Fitting a nanobody to the chemotaxis protein CheW

This site posed a problem of mixed chemistry: nonpolar side chains lay among charged residues and exposed strand backbone, so a binder had to cover the greasy patches while satisfying the polar groups it took from water. The target was chemotaxis protein CheW from Opitutae. All structures and binding effects here were computed, and none was measured.

Target sequence: MSSQISQSGDTDSSPSIAGKFLTFLLGSESYGIEVPSIREIIRMQQITPVPKMPEHVRGVINLRGKVIPVIDLRIKLDLPSAEATDKTCVIVLDIKSESNESALLGIVVDAVEEVLNIESDQIEPSPTHLWRKLR

Starting nanobody: EVQLVESGGGLVQPGGSLRLSCTASGMSFFILAMGWYRQAPGNQRELAATINGAGKKYYADSVKGRFTISRDKNTVYLQMNSLKPEDTAVYYCHLNPILGGSDVEDYWGQGTQVTVSS

Co-folded model of the target and the binder:
Amino acid sequence: MSSQISQSGDTDSSPSIAGKFLTFLLGSESYGIEVPSIREIIRMQQITPVPKMPEHVRGVINLRGKVIPVIDLRIKLDLPSAEATDKTCVIVLDIKSESNESALLGIVVDAVEEVLNIESDQIEPSPTHLWRKLR
Amino acid sequence: EVQLVESGGGLVQPGGSLRLSCTASGMSFFILAMGWYRQAPGNQRELAATINGAGKKYYADSVKGRFTISRDKNTVYLQMNSLKPEDTAVYYCHLNPILGGSDVEDYWGQGTQVTVSS
């Protein structure tokens, strides 16, 4: 299927690069997030629970004075829960709204792997578009 | 500021062993992967071994079975056994970080010489 970028040589039939991704693990499965969406990665720290939040919302952390919500991606994706290890991390994402403001969101993952260039055939399409399962 | 302290190089006879180490400090960011590249005179720098944040290890075909990479927190080690004259090179510690904002920068050590010679 041809690309919609018609002004710049978009009829290339070879596999395309989906982009530069940070890969990470949830259980035994690899996922990726586009690098421009990532503000930083921090080690697992104490998360302050917040009442009346969806189950996948673990609570909040304080990152240099900012209160950042943290979700457990395993719960969000209905994966088995696991205890934190020395590899457990929080990926802080910078999420842009349509009109104005960026917001920070932390996701808990089992391990981060590395930054890779990923081809479009190595990654599952995702309706959410924040994190994508790797094949 | 990021600092990489490499050690363990030197002169060794063929068949000998060396253990390189590299300690990273001064980061305000998380280190994803660490590894070793090497460069012989007149050649391009090439990967020797890398270990990622999940502990997965990768080796160049030329060193598989002879080199072993391992990592403890921010220190990476390369155990080099059965060394050959072809392994003579400057070995550079390498970090694959993830940075805040939009920047992705690789960090390199100053290099340590490994010479395998009779």

Numbering ran sequentially along each chain, without an antibody scheme. At the start, the binder's CDR1 loop set Phe30 and Leu32 against the target, CDR2 met the target strand from Val112 to Glu114, and CDR3 reached target Val35, Arg39, Ile41 and Val115. A script chose the mutations, making each trial from the running best.

1. The verdict on G53A was strongly destabilizing for predicted binding. Binder Gly53, in CDR2, had shared a backbone hydrogen bond with target Glu113, and the alanine variant could not be placed reliably. In this background, the added methyl group may have disturbed how the loop met the strand. The starting design stayed.

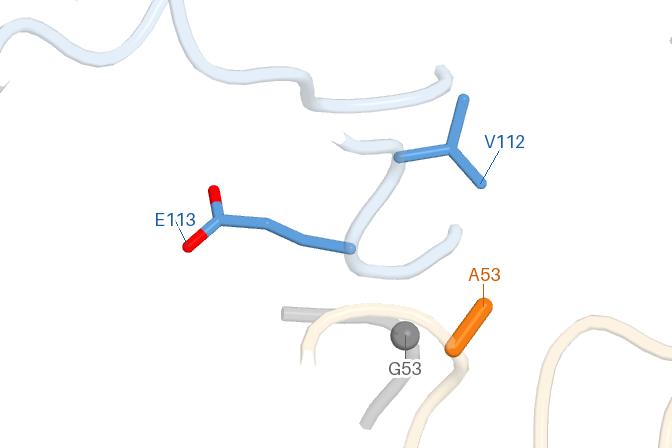
G53A is shown beside target Val112 and Glu113, with the old side chain in gray, the new one in orange and target residues in blue. Each close-up shows one of several predicted models, with close polar atoms joined by dashes; some don't hold up in repeat predictions, and the text doesn't count them.

2. With N52L, the complex was predicted to form far less readily. Binder Asn52 had rested against target Glu113 and Glu114, hydrogen bonding to the latter, whereas the variant's position was uncertain. Leucine is similar in size but offers a carboxylate no side-chain donor, which probably explained the loss. Asn52 was kept.

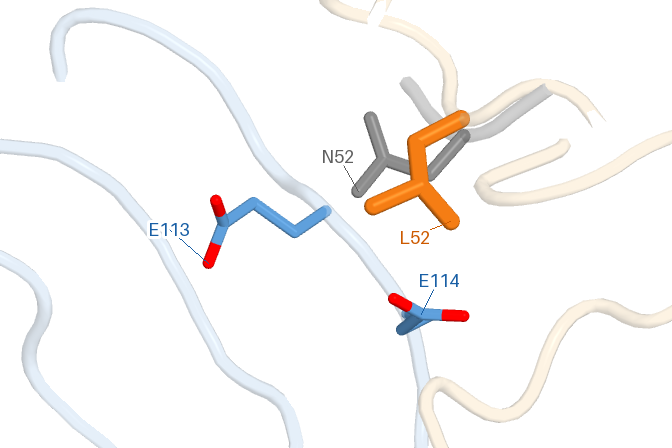
N52L is shown near target Glu113 and Glu114, with the variant laid onto the earlier design's pose.

3. Here is what G55W did: it lowered predicted affinity. Binder Gly55 had only grazed target Lys87, and no dependable arrangement emerged with tryptophan. With so little contact to lose, the cost may have come from added bulk or reduced backbone freedom in CDR2. The mutation was dropped.

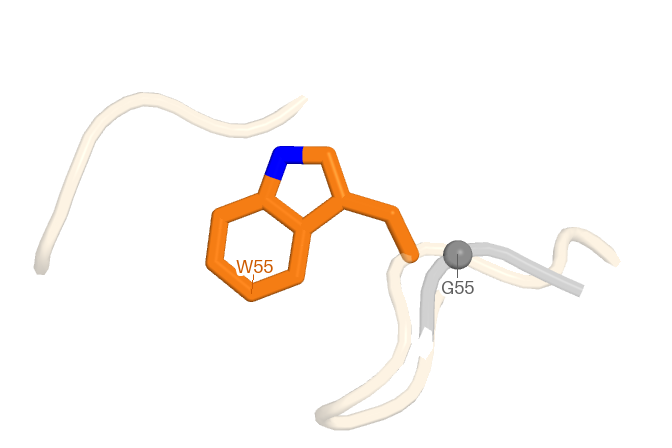
G55W is shown with no target residue close enough to draw.

4. What N96S produced was essentially unaltered binding in the model. Binder Asn96, in CDR3, had hydrogen bonded to the backbone of target Val115. Serine held no lasting contact, and the backbone bond from binder Gly101 to target Arg39 also disappeared. Both bonds seemed dispensable here, but without a gain the running best stood.

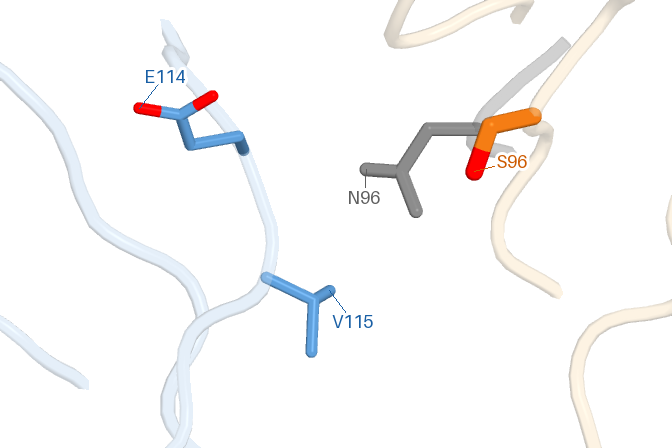
N96S is shown with target Glu114 and Val115.

5. G55T/I98R/L99E was judged strongly destabilizing for modelled binding, and was discarded. Binder Ile98 had lain against target Val35 and Ile41, while binder Gly55 and Leu99 only brushed target Lys87 and Arg39, respectively. The variant had no trustworthy placement. Putting charged arginine on a nonpolar patch was a plausible cause, though none of the three mutations was tested alone.

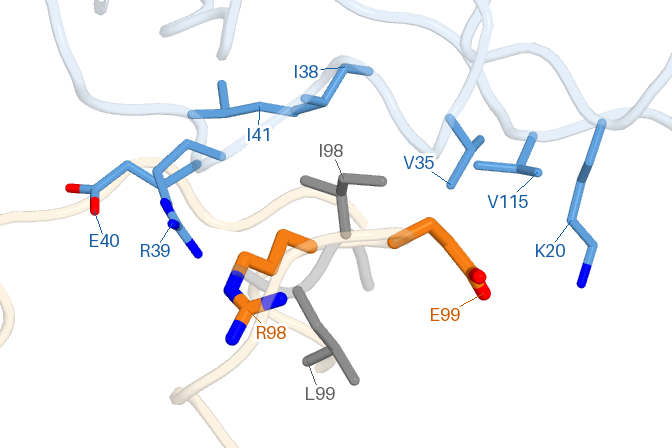
I98R and L99E are shown among target residues including Val35, Ile38, Arg39, Glu40 and Ile41.

6. After A54I, the complex was expected to form much less readily. Binder Ala54 had touched target Leu25 and shared a backbone hydrogen bond with target Val112, but isoleucine left the binding geometry unresolved. A branched side chain probably needed more room than this close backbone pairing allowed. Ala54 remained.

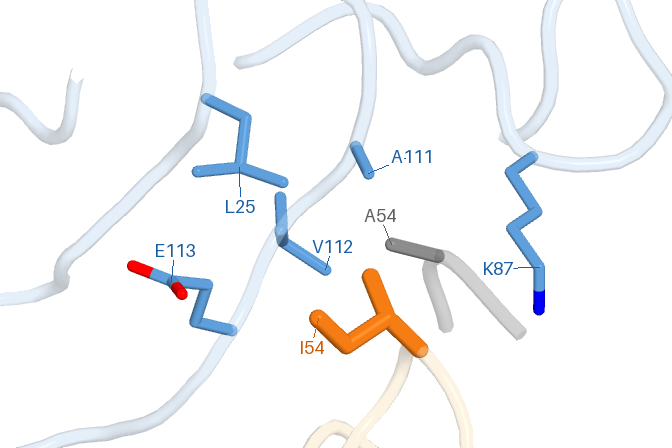
A54I is shown with target Leu25, Lys87, Ala111, Val112 and Glu113.

7. G53E sharply lowered the binder's predicted affinity, and was set aside. Where binder Gly53 had bonded to the backbone of target Glu113, glutamate gave no convincing fit. Its length could have crowded the strand, and its charge may have been unwelcome near the target's own acidic residues.

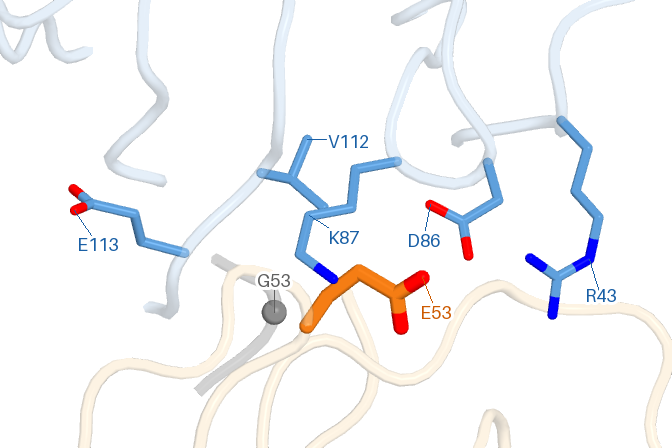
G53E is shown laid onto the earlier design's pose, near target Arg43, Asp86, Lys87, Val112 and Glu113.

8. G53L produced far weaker computed binding. The backbone pairing of binder Gly53 with target Glu113 again gave way to an uncertain placement. Since leucine is uncharged, size looked like a problem it shared with glutamate. The starting design was still the running best.

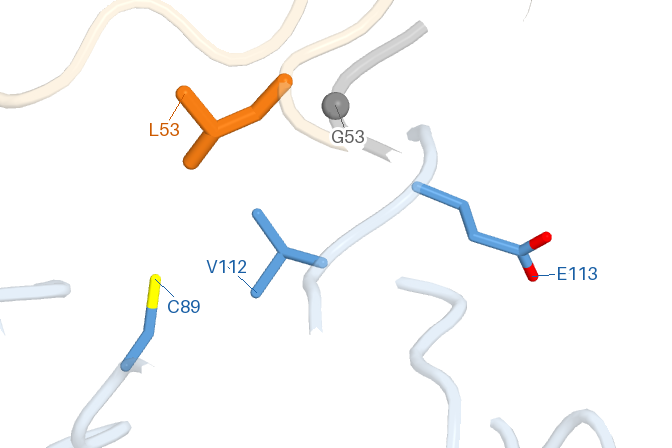
G53L is shown with target Cys89, Val112 and Glu113.

9. The verdict on G100P was roughly neutral for predicted binding. Binder residue 100 skimmed target Arg39 both as glycine and as proline. This part of CDR3 apparently accepted a more restricted backbone without profiting from it, and the mutation was not carried forward.

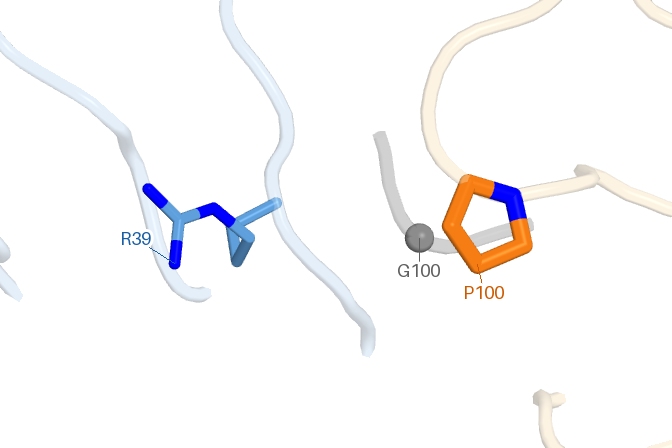
G100P is shown beside target Arg39.

10. With L99N, the complex was predicted to form more readily, and this variant became the running best. Binder Leu99 had made glancing contact with target Arg39. Asparagine made no persistent contact, and binder Gly101 lost its backbone bond to Arg39. These contacts did not explain the gain, although a polar residue may have suited a position largely outside the interface.

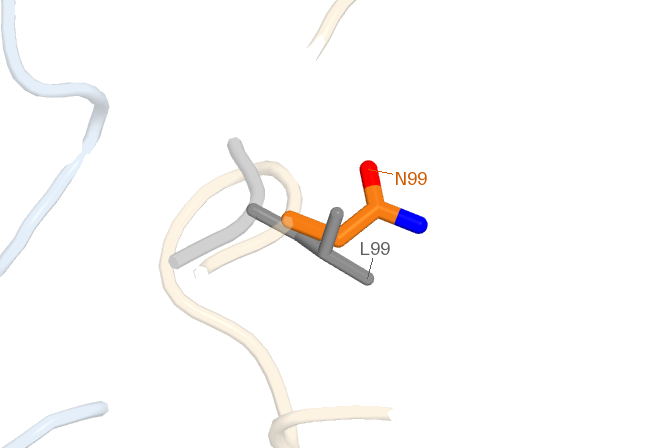
L99N is shown with no target residue near enough to include.

11. Here is what A33S/G53A/S102G did: it raised predicted affinity, and all three mutations joined the running best. Binder Ala53 kept the backbone bond to target Glu113 and now pressed against target Val112. Binder Ser33, like the alanine before it, only grazed target Glu113 and Glu114, while binder Gly102 brushed target Ile38 as well as the Val35 that serine had reached. Elsewhere, binder Ala54 gained contact with Glu113 and binder Leu32 lost contact with Val112. G53A alone had been very costly in the starting design, so its effect apparently depended on its partners or on Asn99, and no single mutation could take the credit.

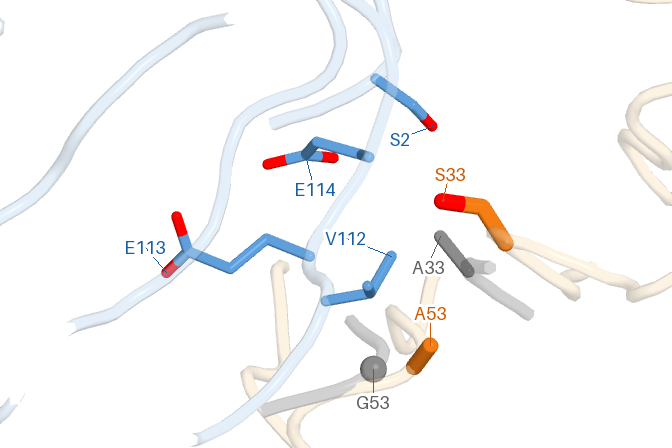
G53A and A33S are shown with target Ser2, Val112, Glu113 and Glu114.

12. What A54W/Y58I/D106M produced was much weaker modelled binding. Binder Ala54 had bonded to the backbone of target Val112 and leaned on target Glu113, whereas binder Tyr58 and Asp106 had no consistent contacts. The variant could not be positioned with confidence and was dropped. Crowding at position 54 would agree with the isoleucine result, but the other mutations may have contributed.

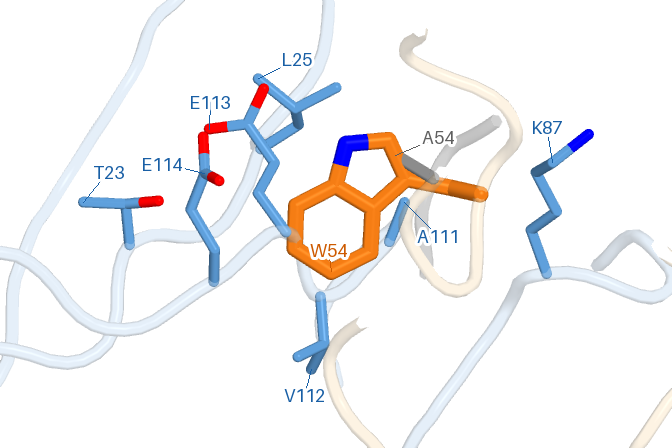
A54W is shown laid onto the earlier design's pose, among target residues including Leu25, Lys87, Val112 and Glu113.

13. G100T came out as stabilizing for predicted binding, and entered the running best. Binder Gly100 had lightly touched target Arg39, and threonine also grazed target Glu40. Binder Gly102 gained a backbone hydrogen bond with Arg39, while binder Leu32 lost contact with target Leu22. Since threonine touched so little itself, it may have helped by shaping CDR3 for that bond.

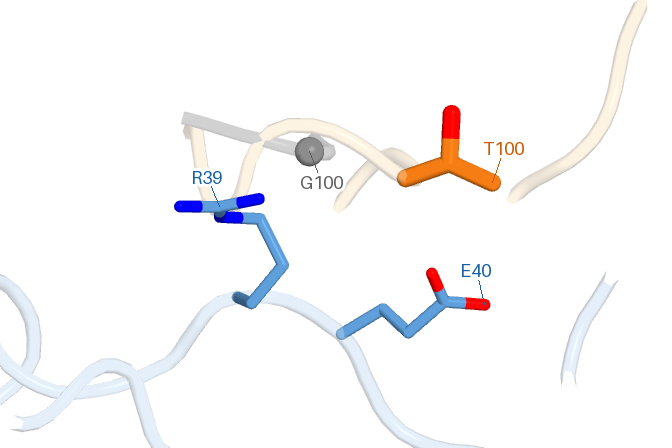
G100T is shown beside target Arg39 and Glu40.

14. After F30I, the complex was expected to form far less readily. Binder Phe30 had nestled against target Ile41, Cys89 and Val112. Isoleucine kept Ile41 and picked up target Ile42 but lost the other two, and added contacts from binder Leu32 to target Leu22 and Glu114 did not compensate. The broad aromatic ring probably spanned this nonpolar patch as isoleucine could not. Phe30 was retained.

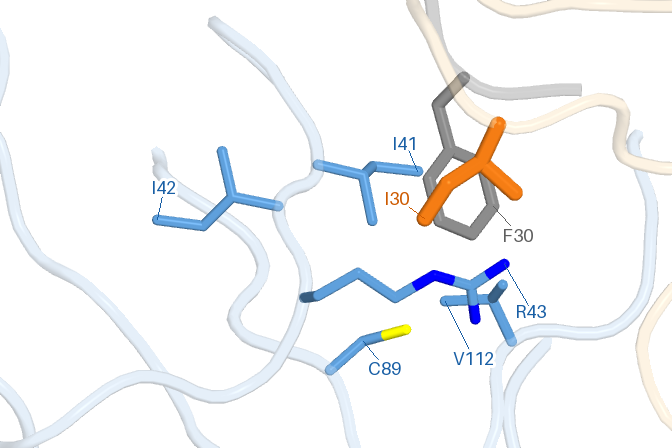
F30I is shown with target Ile41, Ile42, Arg43, Cys89 and Val112.

15. G102V greatly lowered computed affinity, and was not kept. Binder Gly102 had bonded to the backbone of target Arg39, whereas valine held no stable contact. Although binder Leu32 gained contact with target Glu114, binder Asn52 lost both its packing and its hydrogen bond there, and binder Ala53 lost its bond to target Glu113. The branched side chain may have reshaped CDR3 enough to shift CDR2 on the target too.

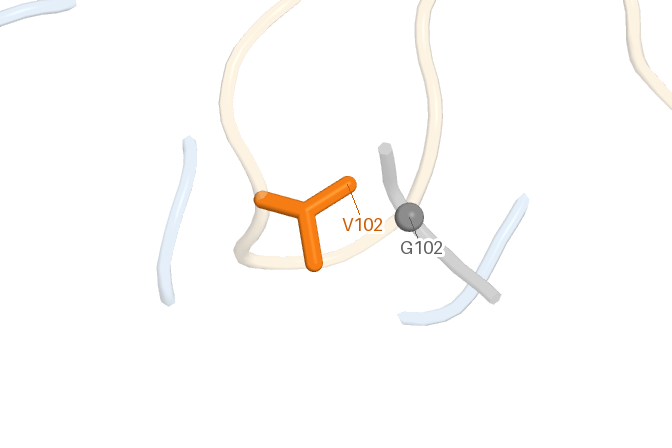
G102V is shown with the old binder laid onto the new pose and no target residue close enough to draw.

The overall best was the design from trial 13, carrying A33S/G53A/L99N/G100T/S102G. It was predicted to bind far better than the start, and its interface was modelled with confidence.

Final sequence: EVQLVESGGGLVQPGGSLRLSCTASGMSFFILSMGWYRQAPGNQRELAATINAAGKKYYADSVKGRFTISRDKNTVYLQMNSLKPEDTAVYYCHLNPINTGGDVEDYWGQGTQVTVSS

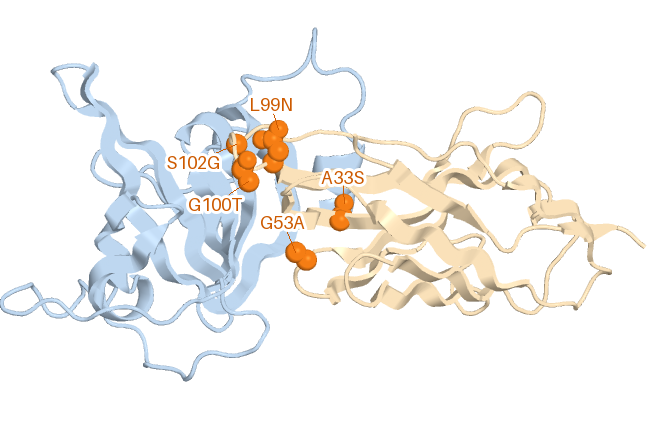
The whole final complex is shown with the target in pale blue, the binder in pale orange and the side chains that differ from the start as orange spheres.

What did this target want from a binder? The predictions favored a compact CDR2 against the target strand: a hydrogen-bonding Asn52 for target Glu114, and small residues at binder positions 53 and 54, pairing with the backbone of target Glu113 and Val112. Alanine at 53 was favored only alongside other mutations. They also favored aromatic Phe30 across target Ile41, Cys89 and Val112. In CDR3, the preferred combination was nonpolar Ile98 against target Ile38 and Ile41, polar Asn99 and Thr100, and Gly102 bonded to the backbone of target Arg39. Binder Leu32 and Val104 covered target Val115, and binder Tyr58 met target Ser2 and hydrogen bonded to Glu114, though no trial isolated their value.

The predictions disfavored bulk at binder positions 53 to 55, leucine at 52, isoleucine at 30, valine at 102 and, less certainly, a charge at 98.